Side-chain recognition between a minibinder and a bacterial DUF1360 protein

The target is a bacterial DUF1360 domain-containing protein, and the sequence used here may represent a single domain of it. Its binding site is a largely nonpolar helical surface, bordered by loops that offer backbone groups for hydrogen bonding. The binder is an 86-residue minibinder that meets this surface with two helices. All structures and binding outcomes here are computed, and none has been checked by experiment.

Target sequence: MESAWYGLLLGALAVWRVSHLVHAEDGPWDMVARLRGAAGDGMAGRTMDCFYCLSLWIAAPVAAPLATGWLHFFLLWPALSGAAILMERAHAALGPEEH

Starting binder sequence: PPKEEEREEFGDAVFLLGMAATFKFVGAVMTIKQEVAEKAEELSEEEREELEEEAERTITSLTIEHAAYHPSAILSVIIYAEALDN

In silico complex, binder last:
């Protein structure tokens, strides 16, 4: 049986990876960049511009399969979001200046 | 210009539908898990394994359905926005 820590780590990495893709990357065939341009200054655009907000929304569908109850879900959801934020900050600190 | 507003309105509509789909997905998964946990107390080991297997198949199906929404929504928003530019 896999440990709870494996699921947590896997979930946090998935949330970070998808959040970073939507926030800062172009995606396959520039689809994400095109989506970002199409969203403009609407709700979707503002969410994509705010990594903190975006990671919170992406963490919800990741947390649900991992949680064993509503209490666990409500703790796990913001925890995954926070982990993704920390990963993004660490990535920016180690990455090239062009980030 | 009116094209920018139409793109934003369509994108916002798709975004709101995505949020609703996310809430429905989370609620469905949690409801299934709660029902399995409640029923497992009454069941033999064999019956519990069957219940958990059925629940796993249902959660997998819901996960696939939810995951399929996002590529479709992205494509719809891009196609609509580019159609307005032409």
């Amino acid at each position: 049986m896999e440990s709870a820590w494996y699921g947590l780590l896997l979930g946090a990495l998935a949330v970070w990876r998808v959040s970073h893709l939507v926030h800062a990357e172009d995606g396959p065939w520039d689809m994400v960049a095109r989506l970002r341009g199409a969203a403009g200054d609407g709700m979707a655009g503002r969410t994509m511009d705010c990594f903190y907000c975006l990671s919170l929304w992406i963490a919800a569908p990741v947390a649900a399969p991992l949680a064993t109850g509503w209490l666990h879900f409500f703790l796990l959801w913001p925890a995954l979001s926070g982990a993704a934020i920390l990963m993004e900050r660490a990535h920016a600190a180690l990455g090239p200046e062009e980030h | 210009p009116p094209k920018e507003e139409e793109r934003e309105e369509f994108g916002d509509a798709v975004f709101l539908l995505g949020m609703a789909a996310t809430f429905k997905f989370v609620g469905a998964v949690m409801t299934i898990k709660q029902e399995v946990a409640e029923k497992a107390e009454e069941l033999s080991e064999e019956e519990r394994e069957e219940l958990e297997e059925e629940a796993e198949r249902t959660i997998t199906s819901l996960t696939i359905e939810h995951a399929a929404y996002h590529p479709s929504a992205i494509l719809s928003v891009i196609i609509y926005a580019e159609a307005l530019d032409n």

In the starting design, the binder's first helix runs from the target loop around Asp41, past target Met43 and Trp57, to a patch containing target Trp70 and Phe73. The second helix lies against target Met31, Arg34, Leu35 and Ala38. Each mutant is made from the best design so far and compared with it, and every substitution is in the binder.

1. Following p.Glu82Asp, the binder is predicted to hold the target about as tightly as the starting design does. Glu82, on the second helix, forms a salt bridge with target Arg34. Aspartate keeps the negative charge but has a shorter reach by one methylene group. The mutant cannot be placed reliably on the target, so whether the bridge survives is unknown. Glu82 stays.

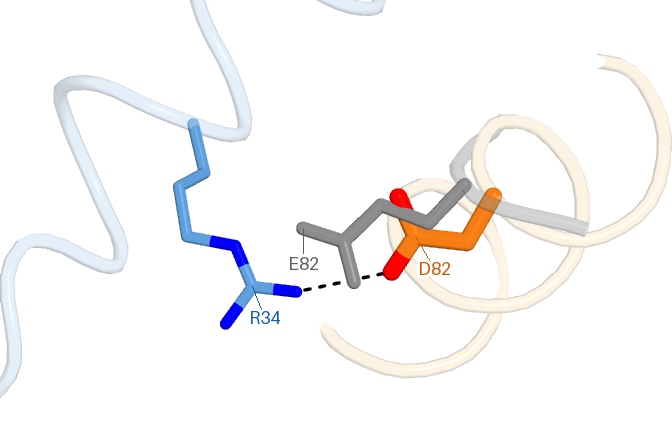
The p.Glu82Asp substitution beside target Arg34, with the old side chain in gray, the new one in orange and the target residue in blue. Throughout, dashed lines are the polar contacts of just the one model drawn; the description keeps to bonds found in a majority of the models.

2. Swap in p.Leu16Phe and the modelled binding ends up much like that of the starting design. Leucine and phenylalanine both rest against target Met43 from this first-helix position, and nearby binder Asp12 gains a hydrogen bond to the backbone of target Ala44. The flexible methionine plausibly accommodates either nonpolar partner, while the larger ring finds no additional residue to cover. Leu16 is retained.

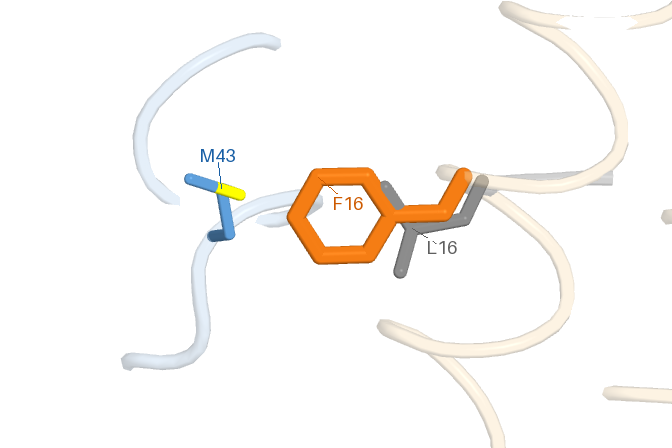
The p.Leu16Phe substitution with target Met43.

3. If the binder undergoes p.Gly11Ala, its complex with the target is expected to form more readily. Gly11, in the first helix, only grazes target Ala44, whereas alanine settles against target Ala39. Binder Glu8 also gains contact with target Gly40, and binder Asp12 gains a hydrogen bond to the backbone of target Ala44. That bond appears without benefit in mutant 2, so the likelier explanation is that the new methyl group fills a small gap, or that alanine steadies the helix by replacing a flexible glycine. This mutant becomes the best design so far.

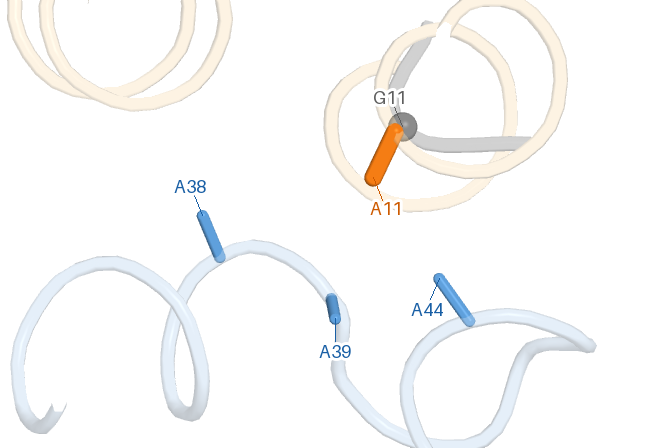
The p.Gly11Ala substitution with target Ala38, Ala39 and Ala44.

4. For p.Asp12Gln together with p.Ala81Val, the computed verdict is worsened binding. Asp12, on the first helix, lies against target Gly42 and Met43 and hydrogen-bonds to the backbone of Met43 and Ala44. Ala81, on the second helix, meets target Ala38. A short carboxylate suits the exposed backbone amides at the start of a helix, so glutamine may fit them poorly, while a branched valine may crowd the close contact between two alanines. The mutant has no dependable bound model, and neither substitution can be blamed alone. Both are dropped.

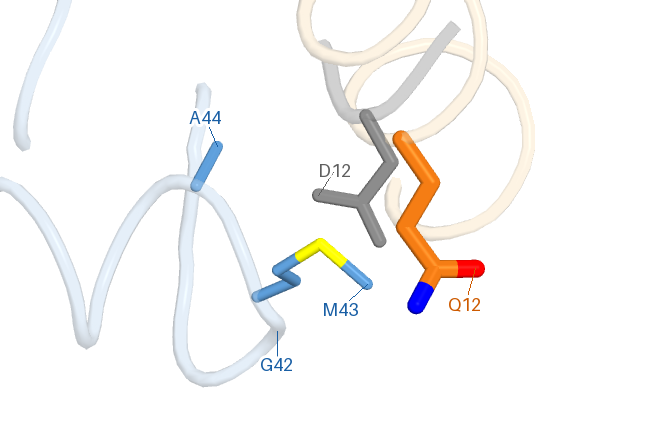
The p.Asp12Gln substitution with target Gly42, Met43 and Ala44.

5. Following p.Asp12Asn and p.Phe15Gln, the binder is predicted to bind far less tightly. Asparagine keeps the size of Asp12 but removes the charge facing the target backbone. One helical turn along, glutamine puts a polar amide where the ring of Phe15 covers target Met43, Ala44 and Thr47. The pair may therefore weaken neighbouring polar and nonpolar anchors at once. The new contacts are too uncertain to describe, and the two effects cannot be separated. Neither substitution is kept.

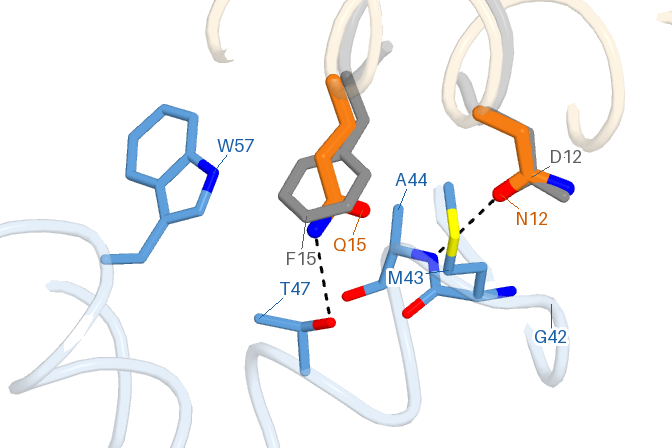
The p.Asp12Asn and p.Phe15Gln substitutions with target Gly42, Met43, Ala44, Thr47 and Trp57.

6. Swap in p.Gln34Glu and the predicted affinity ends up level with that of the best design so far. Gln34, on the first helix, makes only glancing contact with target Trp70, while glutamate forms a hydrogen bond to it. A carboxylate is a natural acceptor for an indole NH, but at the rim of an interface such a bond may do little more than replace one made to water. Gln34 remains.

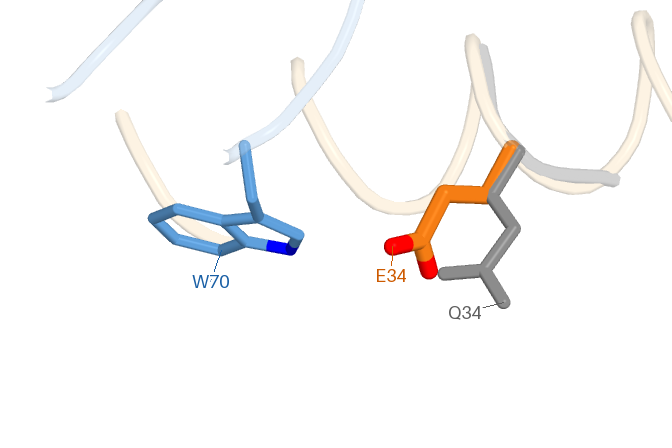
The p.Gln34Glu substitution with target Trp70.

7. If the binder undergoes p.Ala28Glu, the complex is expected to form about as readily as before. Position 28 belongs to the first helix, yet neither alanine nor glutamate makes lasting contact with the target. The added charge presumably lies clear of the binding face. The substitution is not carried forward.

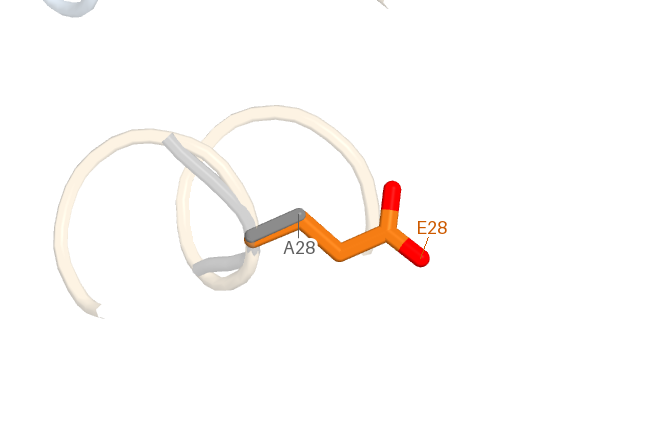
The p.Ala28Glu substitution, with no target residue near enough to draw.

8. For p.Glu8Ile, the computed verdict is steady binding. Glu8, early in the first helix, touches target Gly40 and Asp41 and hydrogen-bonds to the Asp41 backbone, but it also brings its negative charge close to that of the aspartate. Isoleucine keeps only the Gly40 contact. Relief from repulsion may roughly offset the lost bond and packing, or the position may simply contribute little. Glu8 is retained.

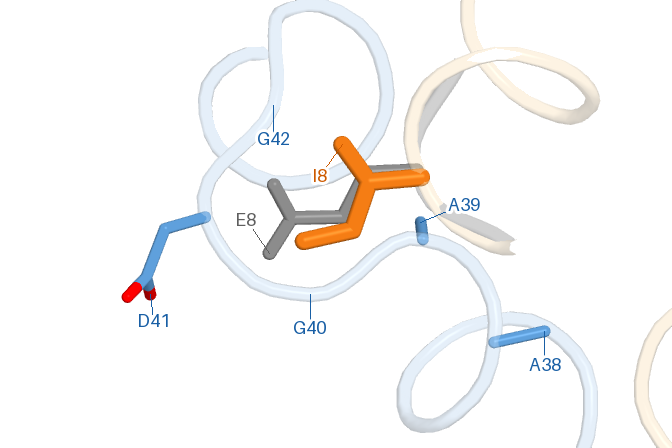
The p.Glu8Ile substitution with target Ala38, Ala39, Gly40, Asp41 and Gly42.

9. Following p.Pro1Gly and p.Glu5Lys, the binder is predicted to bind more tightly. Position 1 is in the terminal loop and position 5 in the first helix, and neither has a stable target contact before or after. Much farther along the helix, binder Met30 gains contact with target Ala64. Lysine might ease the concentration of negative charge in this glutamate-rich end of the binder, but the contacts offer no direct explanation, and neither substitution is tested alone. Both join Ala11 in the best design so far.

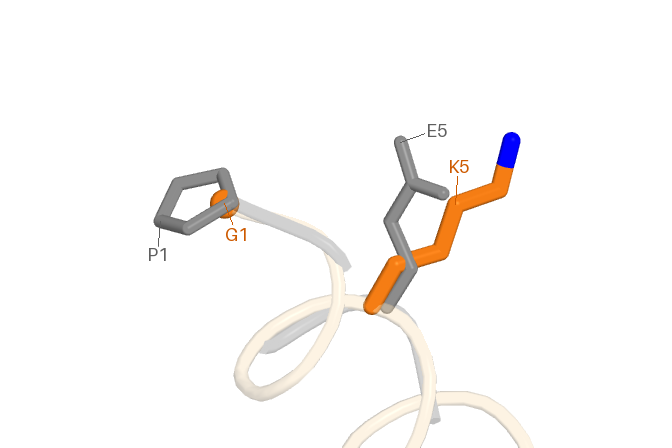
The p.Pro1Gly and p.Glu5Lys substitutions, with no target residue within drawing range.

10. Swap in p.Ile74Thr and the mutant is modelled to bind much as the best design so far does. Both residues lean on target Leu35 from the second helix. Threonine is smaller and more polar, but it shares the branched shape of isoleucine and still offers a methyl group, which is apparently enough for this contact. Ile74 stays.

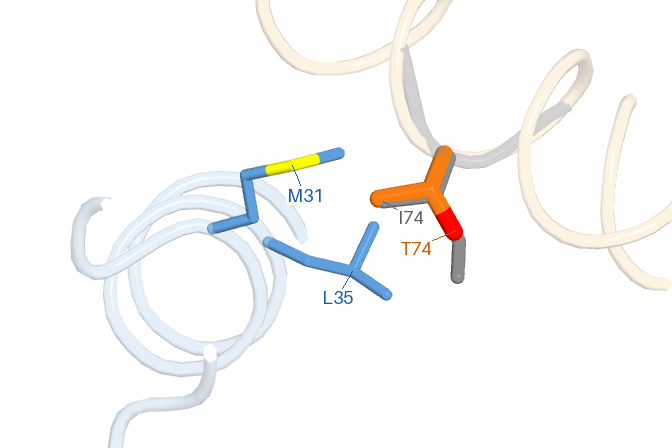
The p.Ile74Thr substitution with target Met31 and Leu35.

11. If the binder undergoes p.Pro71Ile, its complex is expected to form far more readily. Position 71 lies in the second helix, and neither side chain keeps up a contact with the target, so direct interactions do not account for the gain. Proline lacks a backbone NH and constrains the local geometry. Replacing it may let the helix present binder Ile74, Val77 and Ile78 to the target more favorably, or isoleucine may improve packing within the binder. The mutant becomes the best design so far.

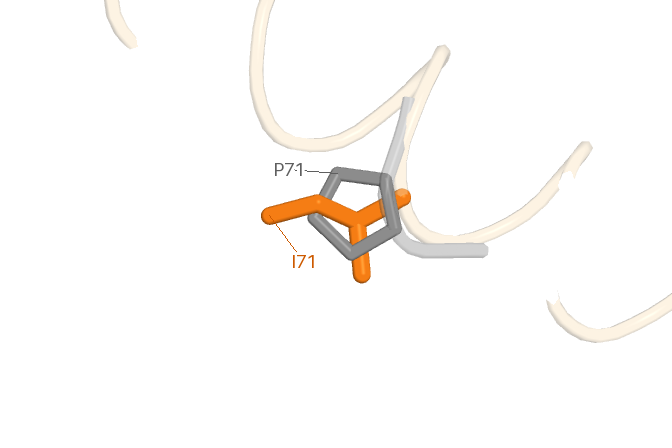
The p.Pro71Ile substitution, with no target residue close enough to show.

12. For p.Gly27Ser, the computed verdict is essentially unchanged binding. Glycine at this first-helix position just brushes target Trp70, and serine does the same. There seems to be room for a small polar side chain, but it finds no new partner on the target. Gly27 is retained.

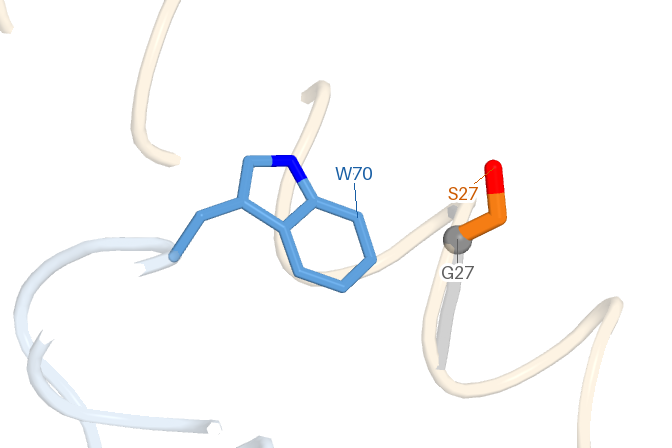
The p.Gly27Ser substitution with target Trp70.

13. Following p.Gln34Glu, now in a binder that also carries Gly1, Lys5 and Ile71, binding is predicted to be about as tight as in the best design so far. As in mutant 6, a marginal contact with target Trp70 becomes a hydrogen bond. The same result in two backgrounds supports the inference that this peripheral bond has little net value. The substitution is set aside.

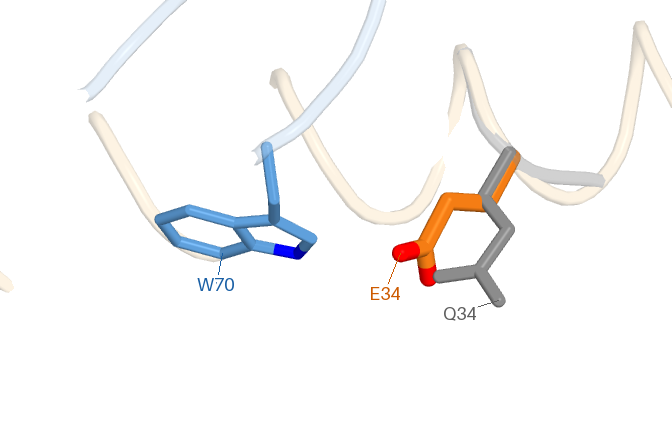
The p.Gln34Glu substitution beside target Trp70.

14. Swap p.Ala28Glu into the current design and the predicted affinity ends up about where it was. Neither residue engages the target in any sustained way, just as in mutant 7. The substitutions adopted since then do not appear to have given this first-helix position a role in recognition. Ala28 stays.

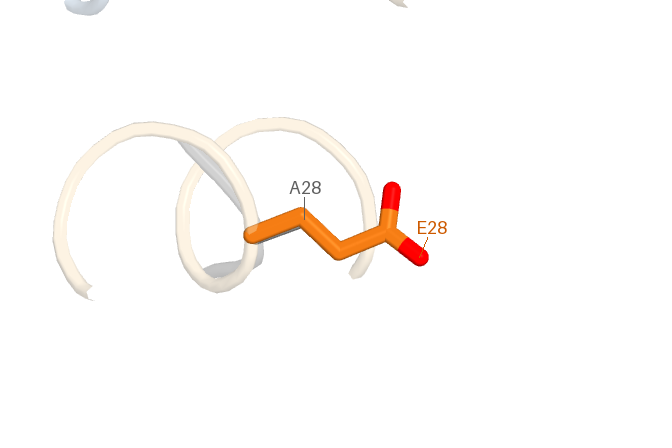
The p.Ala28Glu substitution, with no target residue close enough to appear.

15. If the binder undergoes p.Ser72Ala, the complex is expected to form about as readily as that of the best design so far. Neither serine nor alanine holds a contact with the target from this second-helix position. Alanine generally favors helices more than serine does, but that preference seems to add little here, even though the residue is next to binder Ile71. Ser72 is retained.

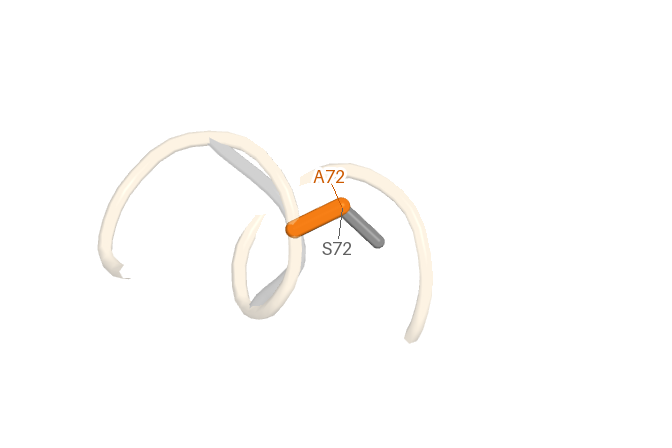
The p.Ser72Ala substitution, with no target residue near enough to include.

16. For p.Arg7Trp, the computed verdict is greatly worsened binding. Arg7, in the first helix, only skims target Ala38, and tryptophan does no more, so the contacts leave the loss unexplained. Arginine may support the helix by pairing with nearby binder glutamates, whereas tryptophan would remove that charge and leave a bulky ring with little to bury against. The substitution is rejected.

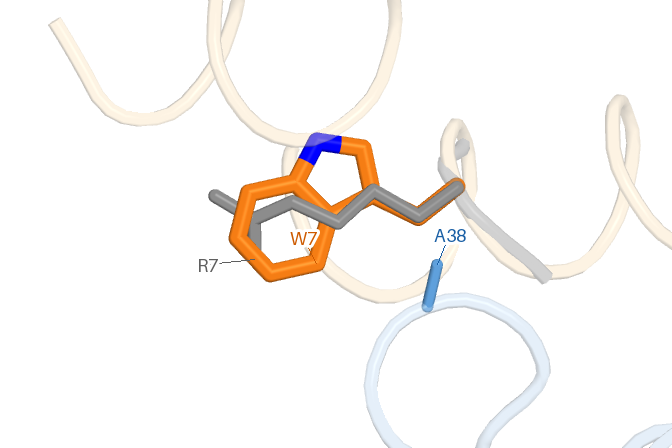
The p.Arg7Trp substitution with target Ala38.

17. Following p.Gly27Ser and p.Gln34Glu together, the binder is predicted to bind about as tightly as the best design so far. Both first-helix positions stay at the fringe of target Trp70, and this time Glu34 lacks the hydrogen bond it makes when introduced alone. Two individually neutral substitutions around the same ring thus show no sign of cooperating. Neither is carried forward.

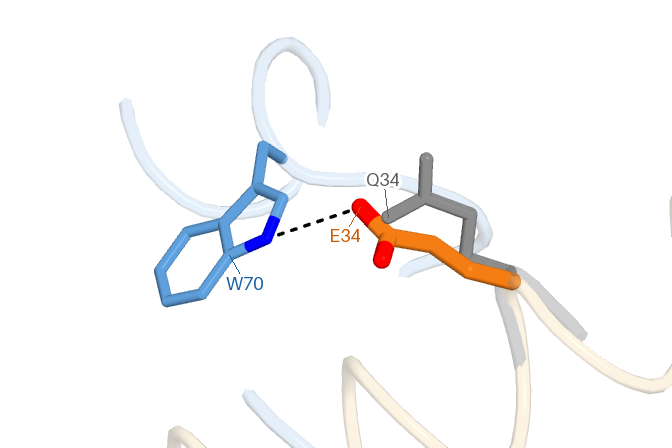
The p.Gln34Glu substitution shown with target Trp70.

18. Swap in p.Phe15Leu and the modelled binding ends up comparable to that of the best design so far. From the first helix, leucine preserves the contacts with target Met43 and Ala44 but no longer reaches Thr47. This suggests that nonpolar cover of the first two is sufficient and that an aromatic ring is not required. The result is compatible with polar glutamine being harmful in mutant 5, although that mutant also alters binder Asp12. Phe15 stays.

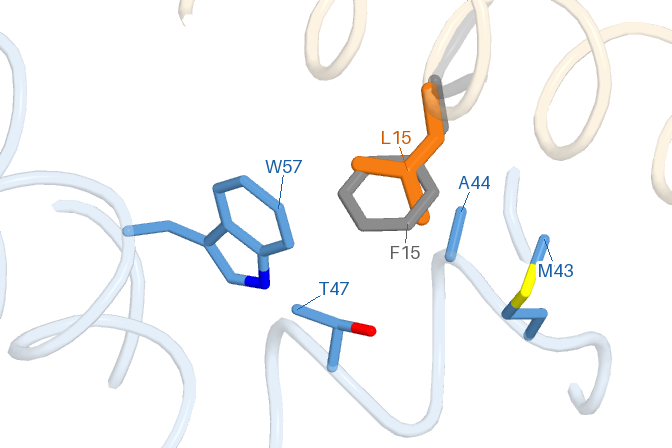
The p.Phe15Leu substitution with target Met43, Ala44, Thr47 and Trp57.

The best design overall is mutant 11, which carries p.Pro1Gly, p.Glu5Lys, p.Gly11Ala and p.Pro71Ile. Its predicted binding is far better than that of the starting design, and its interface is modelled with confidence. It keeps the original contacts, and its additions include binder Leu75 against target Met31.

Final binder sequence: GPKEKEREEFADAVFLLGMAATFKFVGAVMTIKQEVAEKAEELSEEEREELEEEAERTITSLTIEHAAYHISAILSVIIYAEALDN

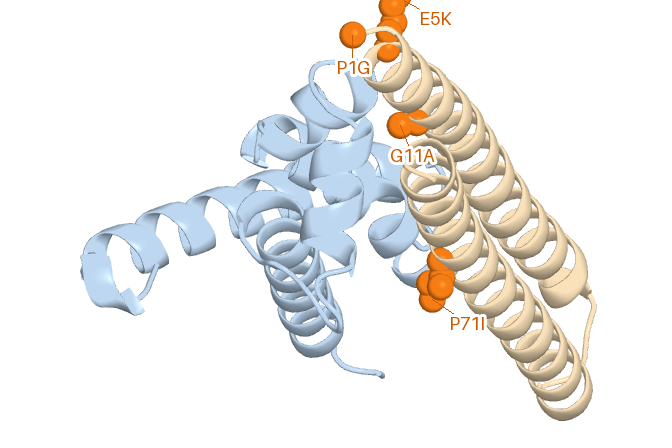
The whole final complex, with the target in pale blue, the binder in pale orange and the side chains that differ from the starting design as orange spheres.

Against this target, the predictions favor a long nonpolar helical face with polar contacts to the target backbone at each end. At one end, they favor a small alanine at binder position 11 against target Ala39, and phenylalanine or leucine at positions 15 and 16 around target Met43. The short carboxylate of binder Asp12 meets the backbone of target Met43 and Ala44. At the other end, binder Lys33 hydrogen-bonds to the backbone of target Ala64, Pro65 and Ala67.

Between these ends, binder Met19 and Phe23 cover target Trp57, while binder Thr22, Phe25, Val26, Val29 and Met30 cover the target patch from Ala60 to Phe73. These residues and Lys33 are never varied, so their roles rest on modelled contacts alone. On the second helix, nonpolar binder Ile74, Leu75, Val77, Ile78 and Ala81 lie over target Met31, Leu35 and Ala38, with threonine tolerated at position 74. Binder Glu82 pairs with target Arg34.

The predictions also favor features outside the contact surface, above all isoleucine over proline at binder position 71, and Gly1 with Lys5 as a pair. They give no reward for an extra hydrogen bond to target Trp70. They argue against tryptophan in place of binder Arg7, and against the combinations of Gln12 with Val81 and of Asn12 with Gln15, which makes aspartate at position 12 and a nonpolar residue at position 15 the prudent choices.